Client: My target is an insertion element IS402-like domain-containing protein from Deinococcus, possibly just one domain of it. Where does my minibinder sit?

Target: MPAPHIYHLQDQQWDHMLLGIPRLAVKDRRVFEAILHVLSTALPWDDLPEDFGITSRTAWNRYQKWQREGLWEDVLSGFLGSCDATEQQLWLRRLQEAALQRTHKYGTRKRPLLAEH

Starting binder: SSSSSARVAARITLAAILAAQRATARVEERERRGDDGDDDEEERERRPLDYHHRYLQYLRSLSQ

This is the structural model for those sequences.
């Protein structure tokens, strides 16, 4: 099956985000790209492409931490602020569609299918 | 710059995205946290198969 296109930040975009978000660390670039990929494609976390060089557990853990701390809002807003107006609108549509799909997925799921023996 | 109407619309859309993401993240945390406690032992080998199956079912759901 064809993999969704993987987006890599331009250096200028990442630098813009770092300047605007003091709690964001230089080493978090690949983790952010991985999180963005999942949230914009609605892929399961465990299907994260190896191309990012991090495990799905690492990406998921960091996303959960950022959500608990309220940092994810700043990080996503910073990324969108690094985009021009046209690219920003494309990302907003992409993220909105994926968020709806992910919401429907979890609205019906109760527990893992293979939790038994 | 662009019109302030376009900026307001983008902010409203972003707020909706963030709210949906936060809600789903809370559900994921509760379900994954239980599974996370089981990762230390030998019984974790079945998870790769589960994820592949879930991914294929997800792709089929997108095609309706």
């Amino acid at each position: 099956m064809p993999a969704p296109h993987i987006y890599h930040l331009q250096d200028q975009q990442w630098d813009h985000m770092l300047l605007g978000i003091p709690r964001l660390a230089v080493k978090d670039r690949r983790v952010f790209e991985a999180i963005l990929h999942v949230l914009s494609t609605a892929l399961p976390w465990d299907d994260l492409p190896e191309d990012f060089g991090i495990t799905s557990r690492t990406a998921w853990n960091r996303y959960q931490k950022w959500q608990r701390e309220g940092l994810w809002e700043d990080v996503l807003s910073g990324f969108l602020g690094s985009c021009d107006a046209t690219e920003q609108q494309l990302w907003l549509r992409r993220l909105q569609e994926a968020a709806l799909q992910r919401t429907h997925k979890y609205g019906t799921r109760k527990r893992p299918l293979l939790a038994e023996h | 710059s662009s019109s302030s109407s376009a900026r307001v619309a983008a902010r409203i859309t972003l707020a909706a995205i963030l709210a949906a993401q936060r809600a789903t993240a809370r559900v994921e945390e509760r379900e994954r946290r239980g599974d996370d406690g089981d990762d230390d032992e030998e019984e974790r080998e079945r998870r790769p198969l589960d994820y592949h199956h879930r991914y294929l079912q997800y792709l089929r759901s997108l095609s309706q």

Consultant: On a largely helical surface. The binder's first helix runs from a nonpolar patch around target L76 and L92 toward target W60 and Y106. All structures and binding outcomes here are computed predictions, not measurements.

Client: What happens with L to R at position 14 and R to K at position 26?

Consultant: The pair is predicted to weaken binding. Binder L14 nestles among target L76, S77, L80 and L92; arginine loses those contacts, and the binder sits differently. Charge probably suits that patch poorly. Position 26 has no stable contact either way.

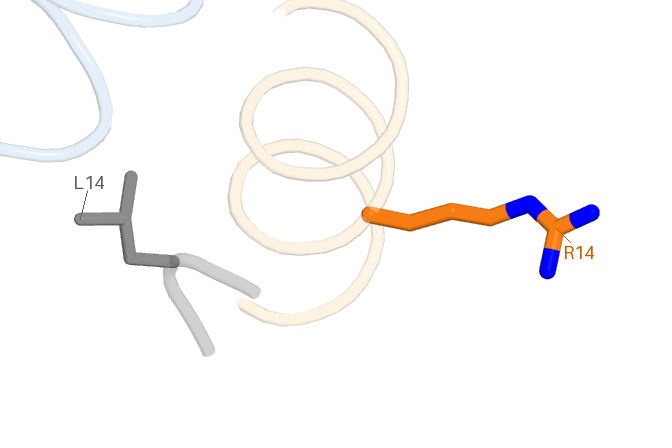
L to R at position 14, with old side chains gray, new ones orange and target residues, when close enough to draw, blue. Here and below, any dashes link polar atoms that lie close in one sampled model; a bond that most other predictions lack is treated as absent in the text.

Client: E to L at position 31, with Y to H at position 55?

Consultant: Predicted binding is essentially unchanged. Binder L31 rests against target Y106, which the glutamate only grazes, while position 55, in the second helix, stays unengaged.

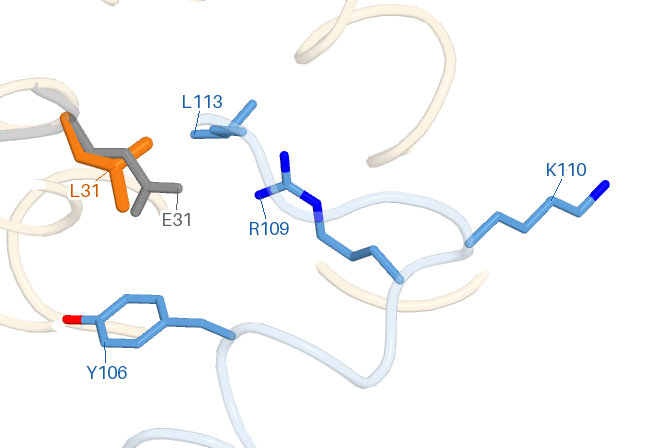
E to L at position 31, with target Y106 and R109.

Client: Y to R at position 51 and Y to F at position 55?

Consultant: No real change is predicted. The binder shifts, but neither position holds the target before or after.

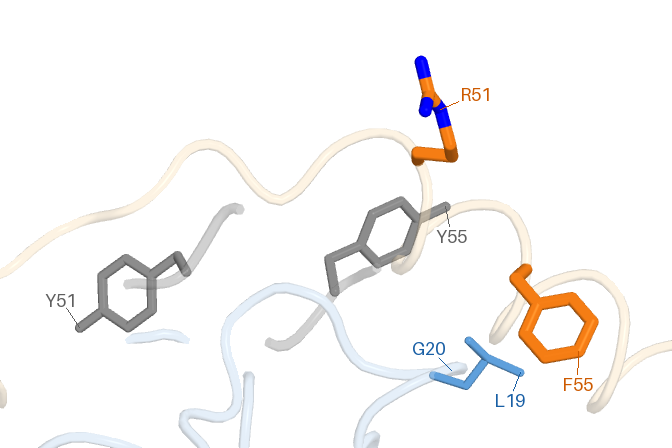
Y to R at position 51 and Y to F at position 55, with target L19 and G20.

Client: D to Q at position 50 and Y to R at position 55?

Consultant: Predicted binding stays level. Old and new residues alike lack lasting contacts.

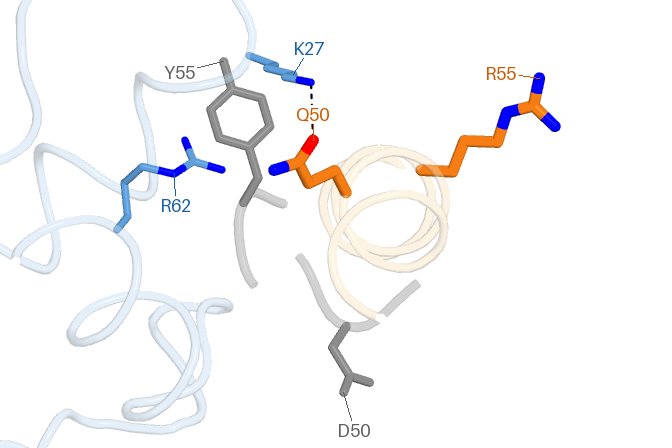
D to Q at position 50 and Y to R at position 55, with target K27 and R62.

Client: L to R at position 18 and H to V at position 53?

Consultant: A large predicted loss, and the binder cannot be placed reliably. Binder L18 lies against target E73 and L76, while H53 has no stable contact, so losing the leucine is the likelier cause.

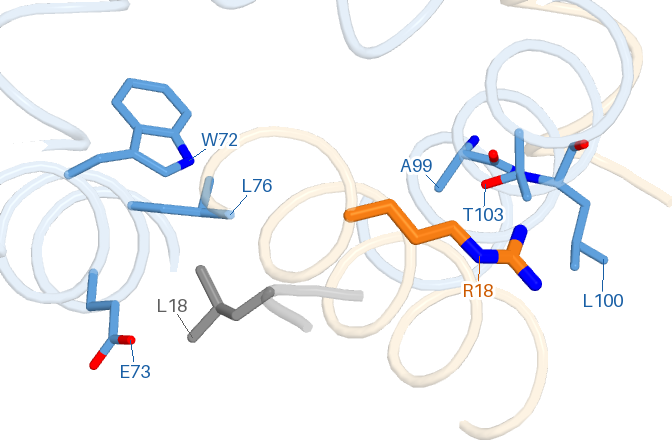
L to R at position 18, overlaid on the earlier pose, with target W72, E73 and L76.

Client: L to I at position 18 and E to R at position 28?

Consultant: This design is predicted to weaken binding sharply, leaving its placement uncertain. Binder E28 forms a salt bridge with target R102 and hydrogen bonds with W45 and Y106. Arginine would plausibly repel R102, though reshaping position 18 may also hurt.

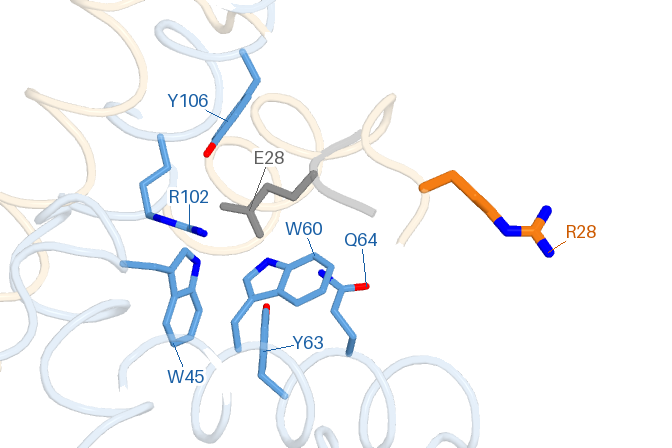
E to R at position 28, overlaid on the earlier pose, with target W45, R102 and Y106.

Client: T to I at position 24 and Y to R at position 51?

Consultant: A large predicted gain, so both mutations enter the running best. Binder T24 meets only target Y106; isoleucine also reaches R102 and T103, while R51 stays unengaged. The binder shifts, losing some contact with target L92 and Y63, but its second helix gains a hold: L49 meets target Y106 and G107, and H53 hydrogen-bonds to the target L100 backbone. A nonpolar position 24 is the likelier explanation, though it is not isolated.

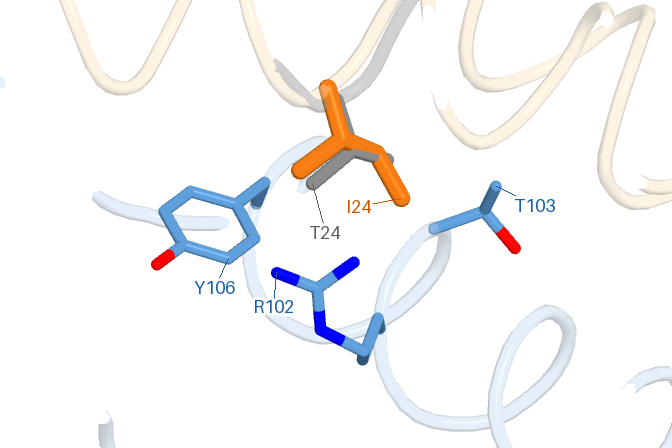
T to I at position 24, with target R102, T103 and Y106.

Client: From there, A to S at position 15 and Q to L at position 57?

Consultant: Predicted binding falls steeply. Position 57 loses its contact with target L100, and binder H53 lets go of L100 and T103. Position 15 makes no stable contact, so a loosened second helix may be responsible.

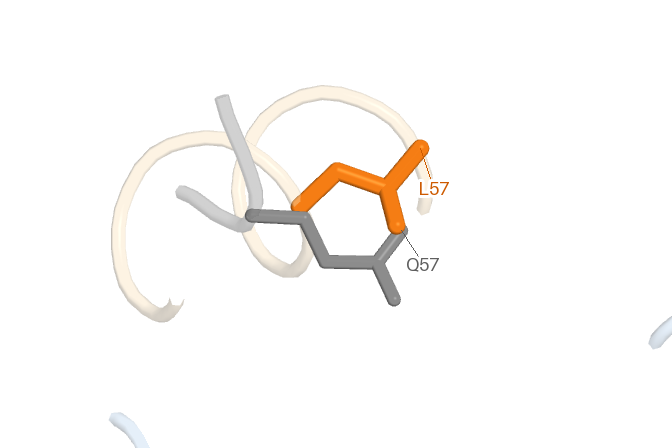
Q to L at position 57, with the old binder overlaid on the new pose.

Client: A to Q at position 10, A to L at position 25 and D to E at position 39?

Consultant: Together they are predicted to strengthen binding, and all join the running best. Binder L25 keeps alanine's contact with target Q67 and adds W60 and Y63, whose aromatic rings should suit leucine. Binder Q10 settles against target L92, which alanine only brushes, and position 39 stays free. The credit cannot be divided.

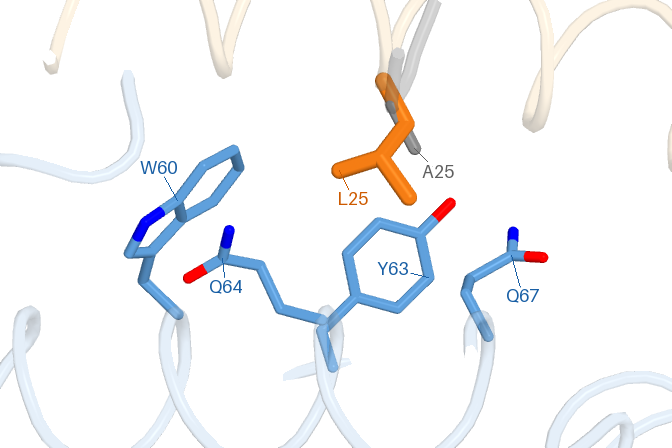
A to L at position 25, with target W60, Y63, Q64 and Q67.

Client: H to N at position 52 and S to R at position 61?

Consultant: Neither gain nor loss is predicted. Position 52 gives up only a glancing touch on target T103, and position 61 remains unengaged.

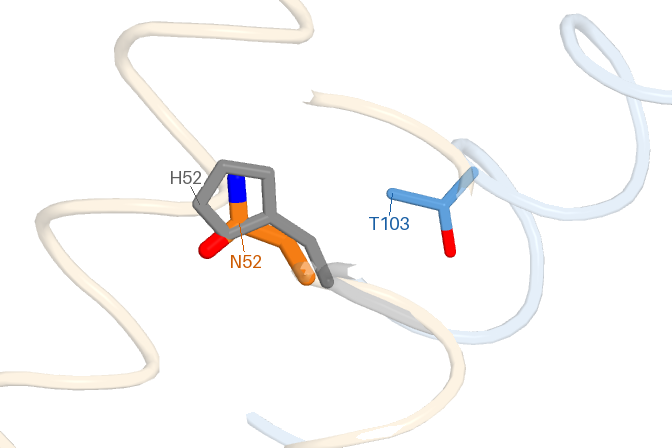
H to N at position 52, with target T103.

Client: R to E at position 46 and L to F at position 56?

Consultant: These are predicted to weaken binding greatly. Binder R46 lies along target Y106 and G107, while L56 contacts Q96, A99 and L100. Neither replacement keeps those contacts; reversed charge, added bulk or both could be responsible.

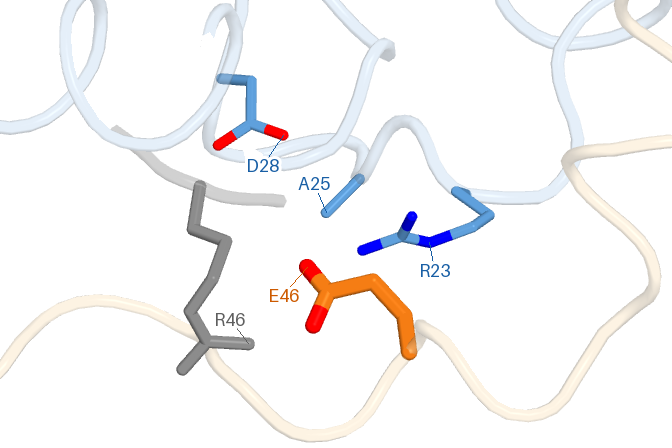
R to E at position 46, with target R23, A25 and D28.

Client: R to N at position 32, R to V at position 46 and L to F at position 56?

Consultant: The predicted loss is again large. The binder sits differently, positions 46 and 56 disengage, and the short, neutral N32 lacks arginine's salt bridge to target D46. Any of these could matter.

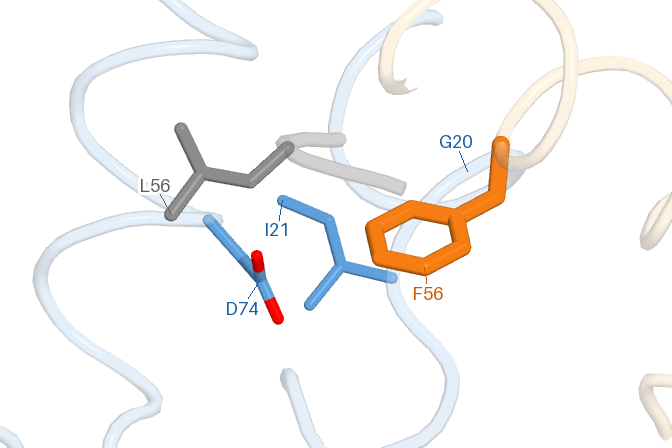
L to F at position 56, with target G20, I21 and D74.

Client: T to L at position 13 and E to I at position 29?

Consultant: Predicted binding holds steady. Binder L13 meets target Q96 more fully than threonine does. Binder I29 keeps the contact with target W60 but loses the hydrogen bond to Q64, suggesting that bond is dispensable.

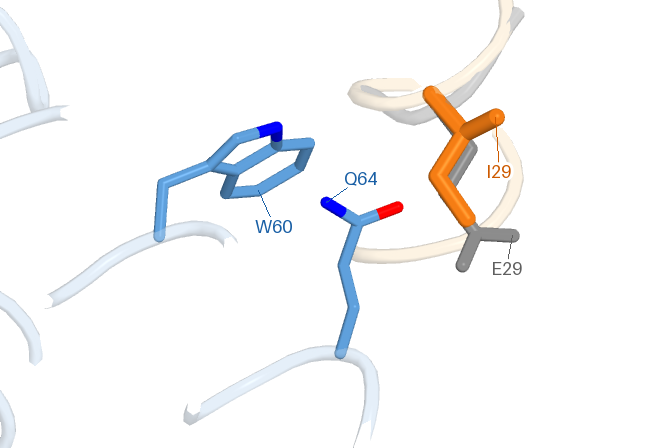
E to I at position 29, with target W60 and Q64.

Client: H to K at position 53 and L to Y at position 59?

Consultant: That brings a large predicted loss. Binder H53 fits against target L100, T103 and H104, hydrogen-bonding to T103 and the L100 backbone. Lysine offers only a hydrogen bond to H104, so a flexible chain seems a poor substitute for the ring. Position 59 just skims target Q96 either way.

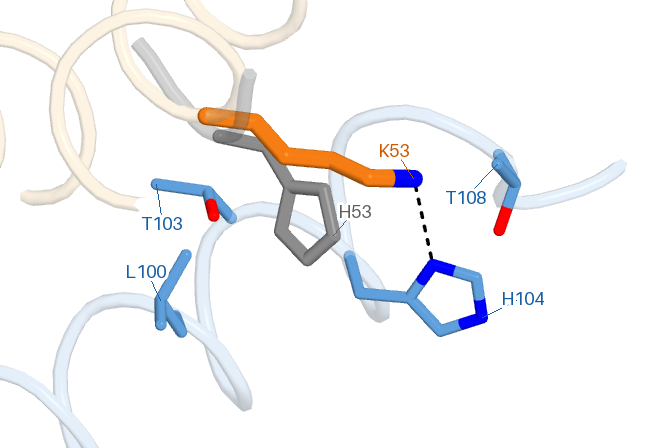
H to K at position 53, with target L100, T103 and H104.

Client: E to S at position 29 and R to P at position 47?

Consultant: Binding is predicted to weaken considerably. Binder S29 still bonds to target Q64 but loses W60. Position 47 has no stable contact, yet proline may distort the second helix, consistent with binder L49 leaving target Y106 and G107.

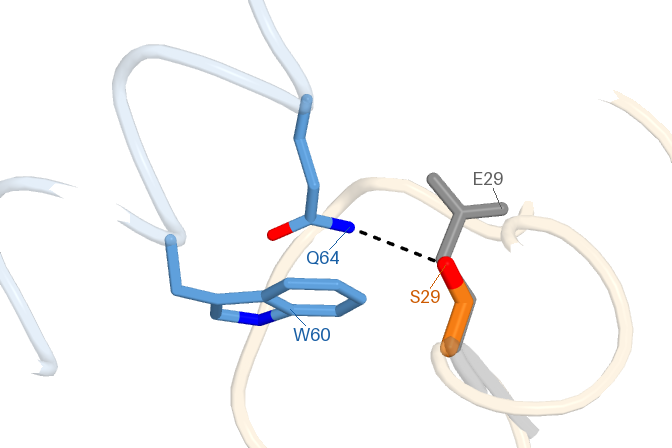
E to S at position 29, with target W60 and Q64.

Client: L to K at position 25 and L to F at position 56?

Consultant: A heavy predicted loss, with no dependable placement. Lysine puts charge where binder L25 meets target W60 and Y63, which is probably unfavorable. However, every design containing F56 fares badly, so lysine cannot take sole blame.

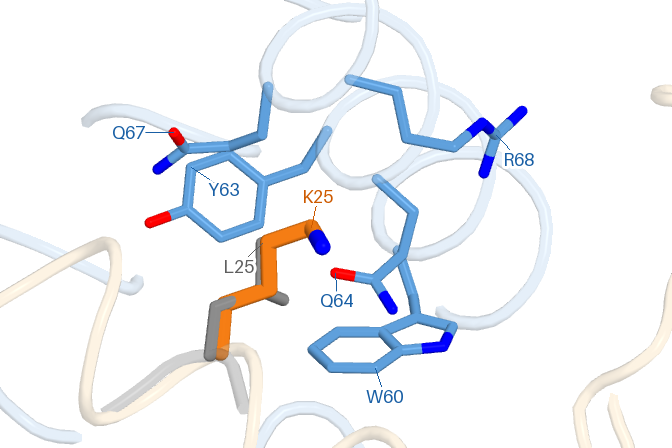
L to K at position 25, with target W60, Y63 and Q67.

Client: E to L at position 42 and D to Q at position 50?

Consultant: This is a predicted gain, and both pass into the running best. Neither position had a stable contact; now binder L42 leans on target R111, and Q50 hydrogen-bonds to the target G107 backbone. Binder R46 also bonds to the target R109 backbone. Q50 makes no such contact in the earlier design carrying it, so it may depend on the second helix already lying beside this loop.

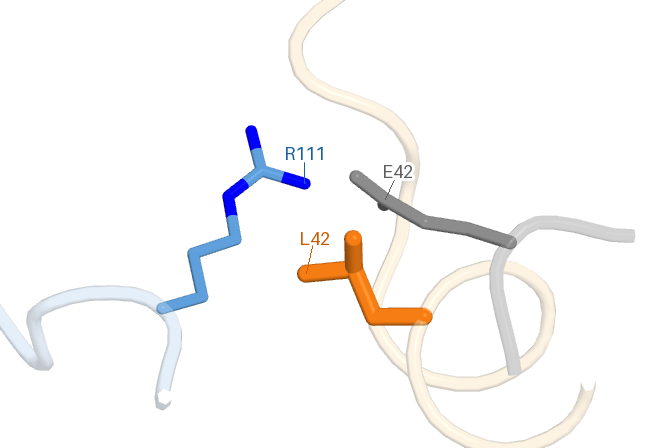
E to L at position 42, with target R111.

Client: I to V at position 24 and G to A at position 37?

Consultant: Predicted binding is about the same, so the running best stands. Valine keeps isoleucine's contacts with target R102, T103 and Y106, and position 37, in the binder's loop, stays free. Since valine is about threonine's size, nonpolar character seems to matter more than length here.

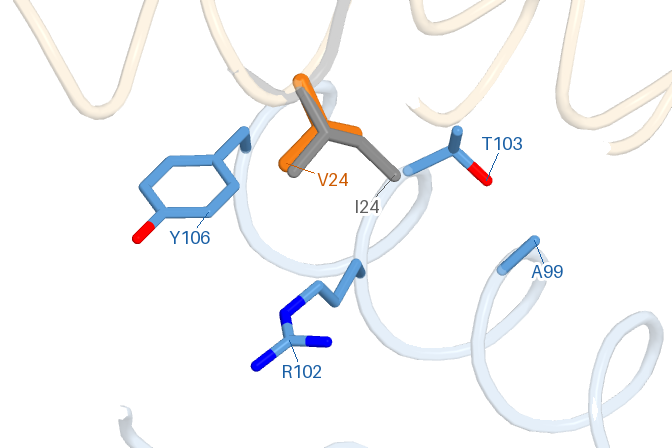
I to V at position 24, with target A99, R102, T103 and Y106.

Client: Which design is best overall?

Consultant: The one carrying Q10, I24, L25, E39, L42, Q50 and R51, a large predicted gain over the start, with a confidently modelled interface.

Final binder: SSSSSARVAQRITLAAILAAQRAILRVEERERRGDDGDEDELERERRPLQRHHRYLQYLRSLSQ

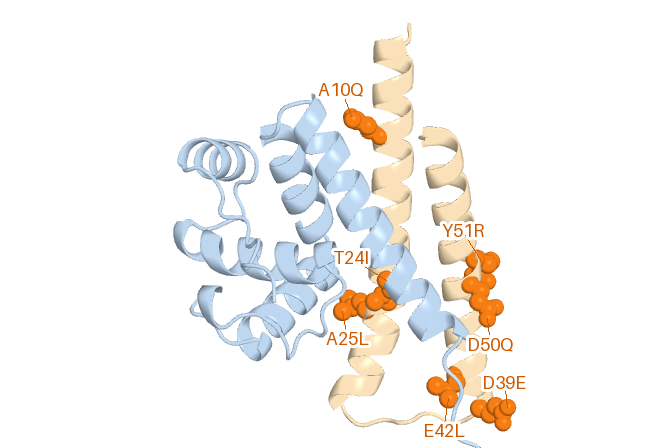
The final complex, with the target pale blue, the binder pale orange and mutated side chains as orange spheres.

Client: What does this target want from a binder?

Consultant: The predictions favor engaging both helices. On the first, they favor nonpolar residues at positions 14, 17 and 18 around the target's leucine-rich patch, isoleucine or valine at 24 beside target Y106, and leucine at 25 against target W60 and Y63. Polar contacts accompany these: binder Q21, E28 and R32 pair with target W72, R102 and D46, respectively.

On the second, they favor the H53 ring, aliphatic L56 and polar Q57 around target L100, with binder L42, R46, L49 and Q50 along the target's G107 to R111 stretch.

They disfavor positive charge at 14, 18, 25, 28 or 53, phenylalanine at 56, leucine at 57, replacing R46, and proline within the second helix. Each of those warnings is an inference, because the mutations come in combination.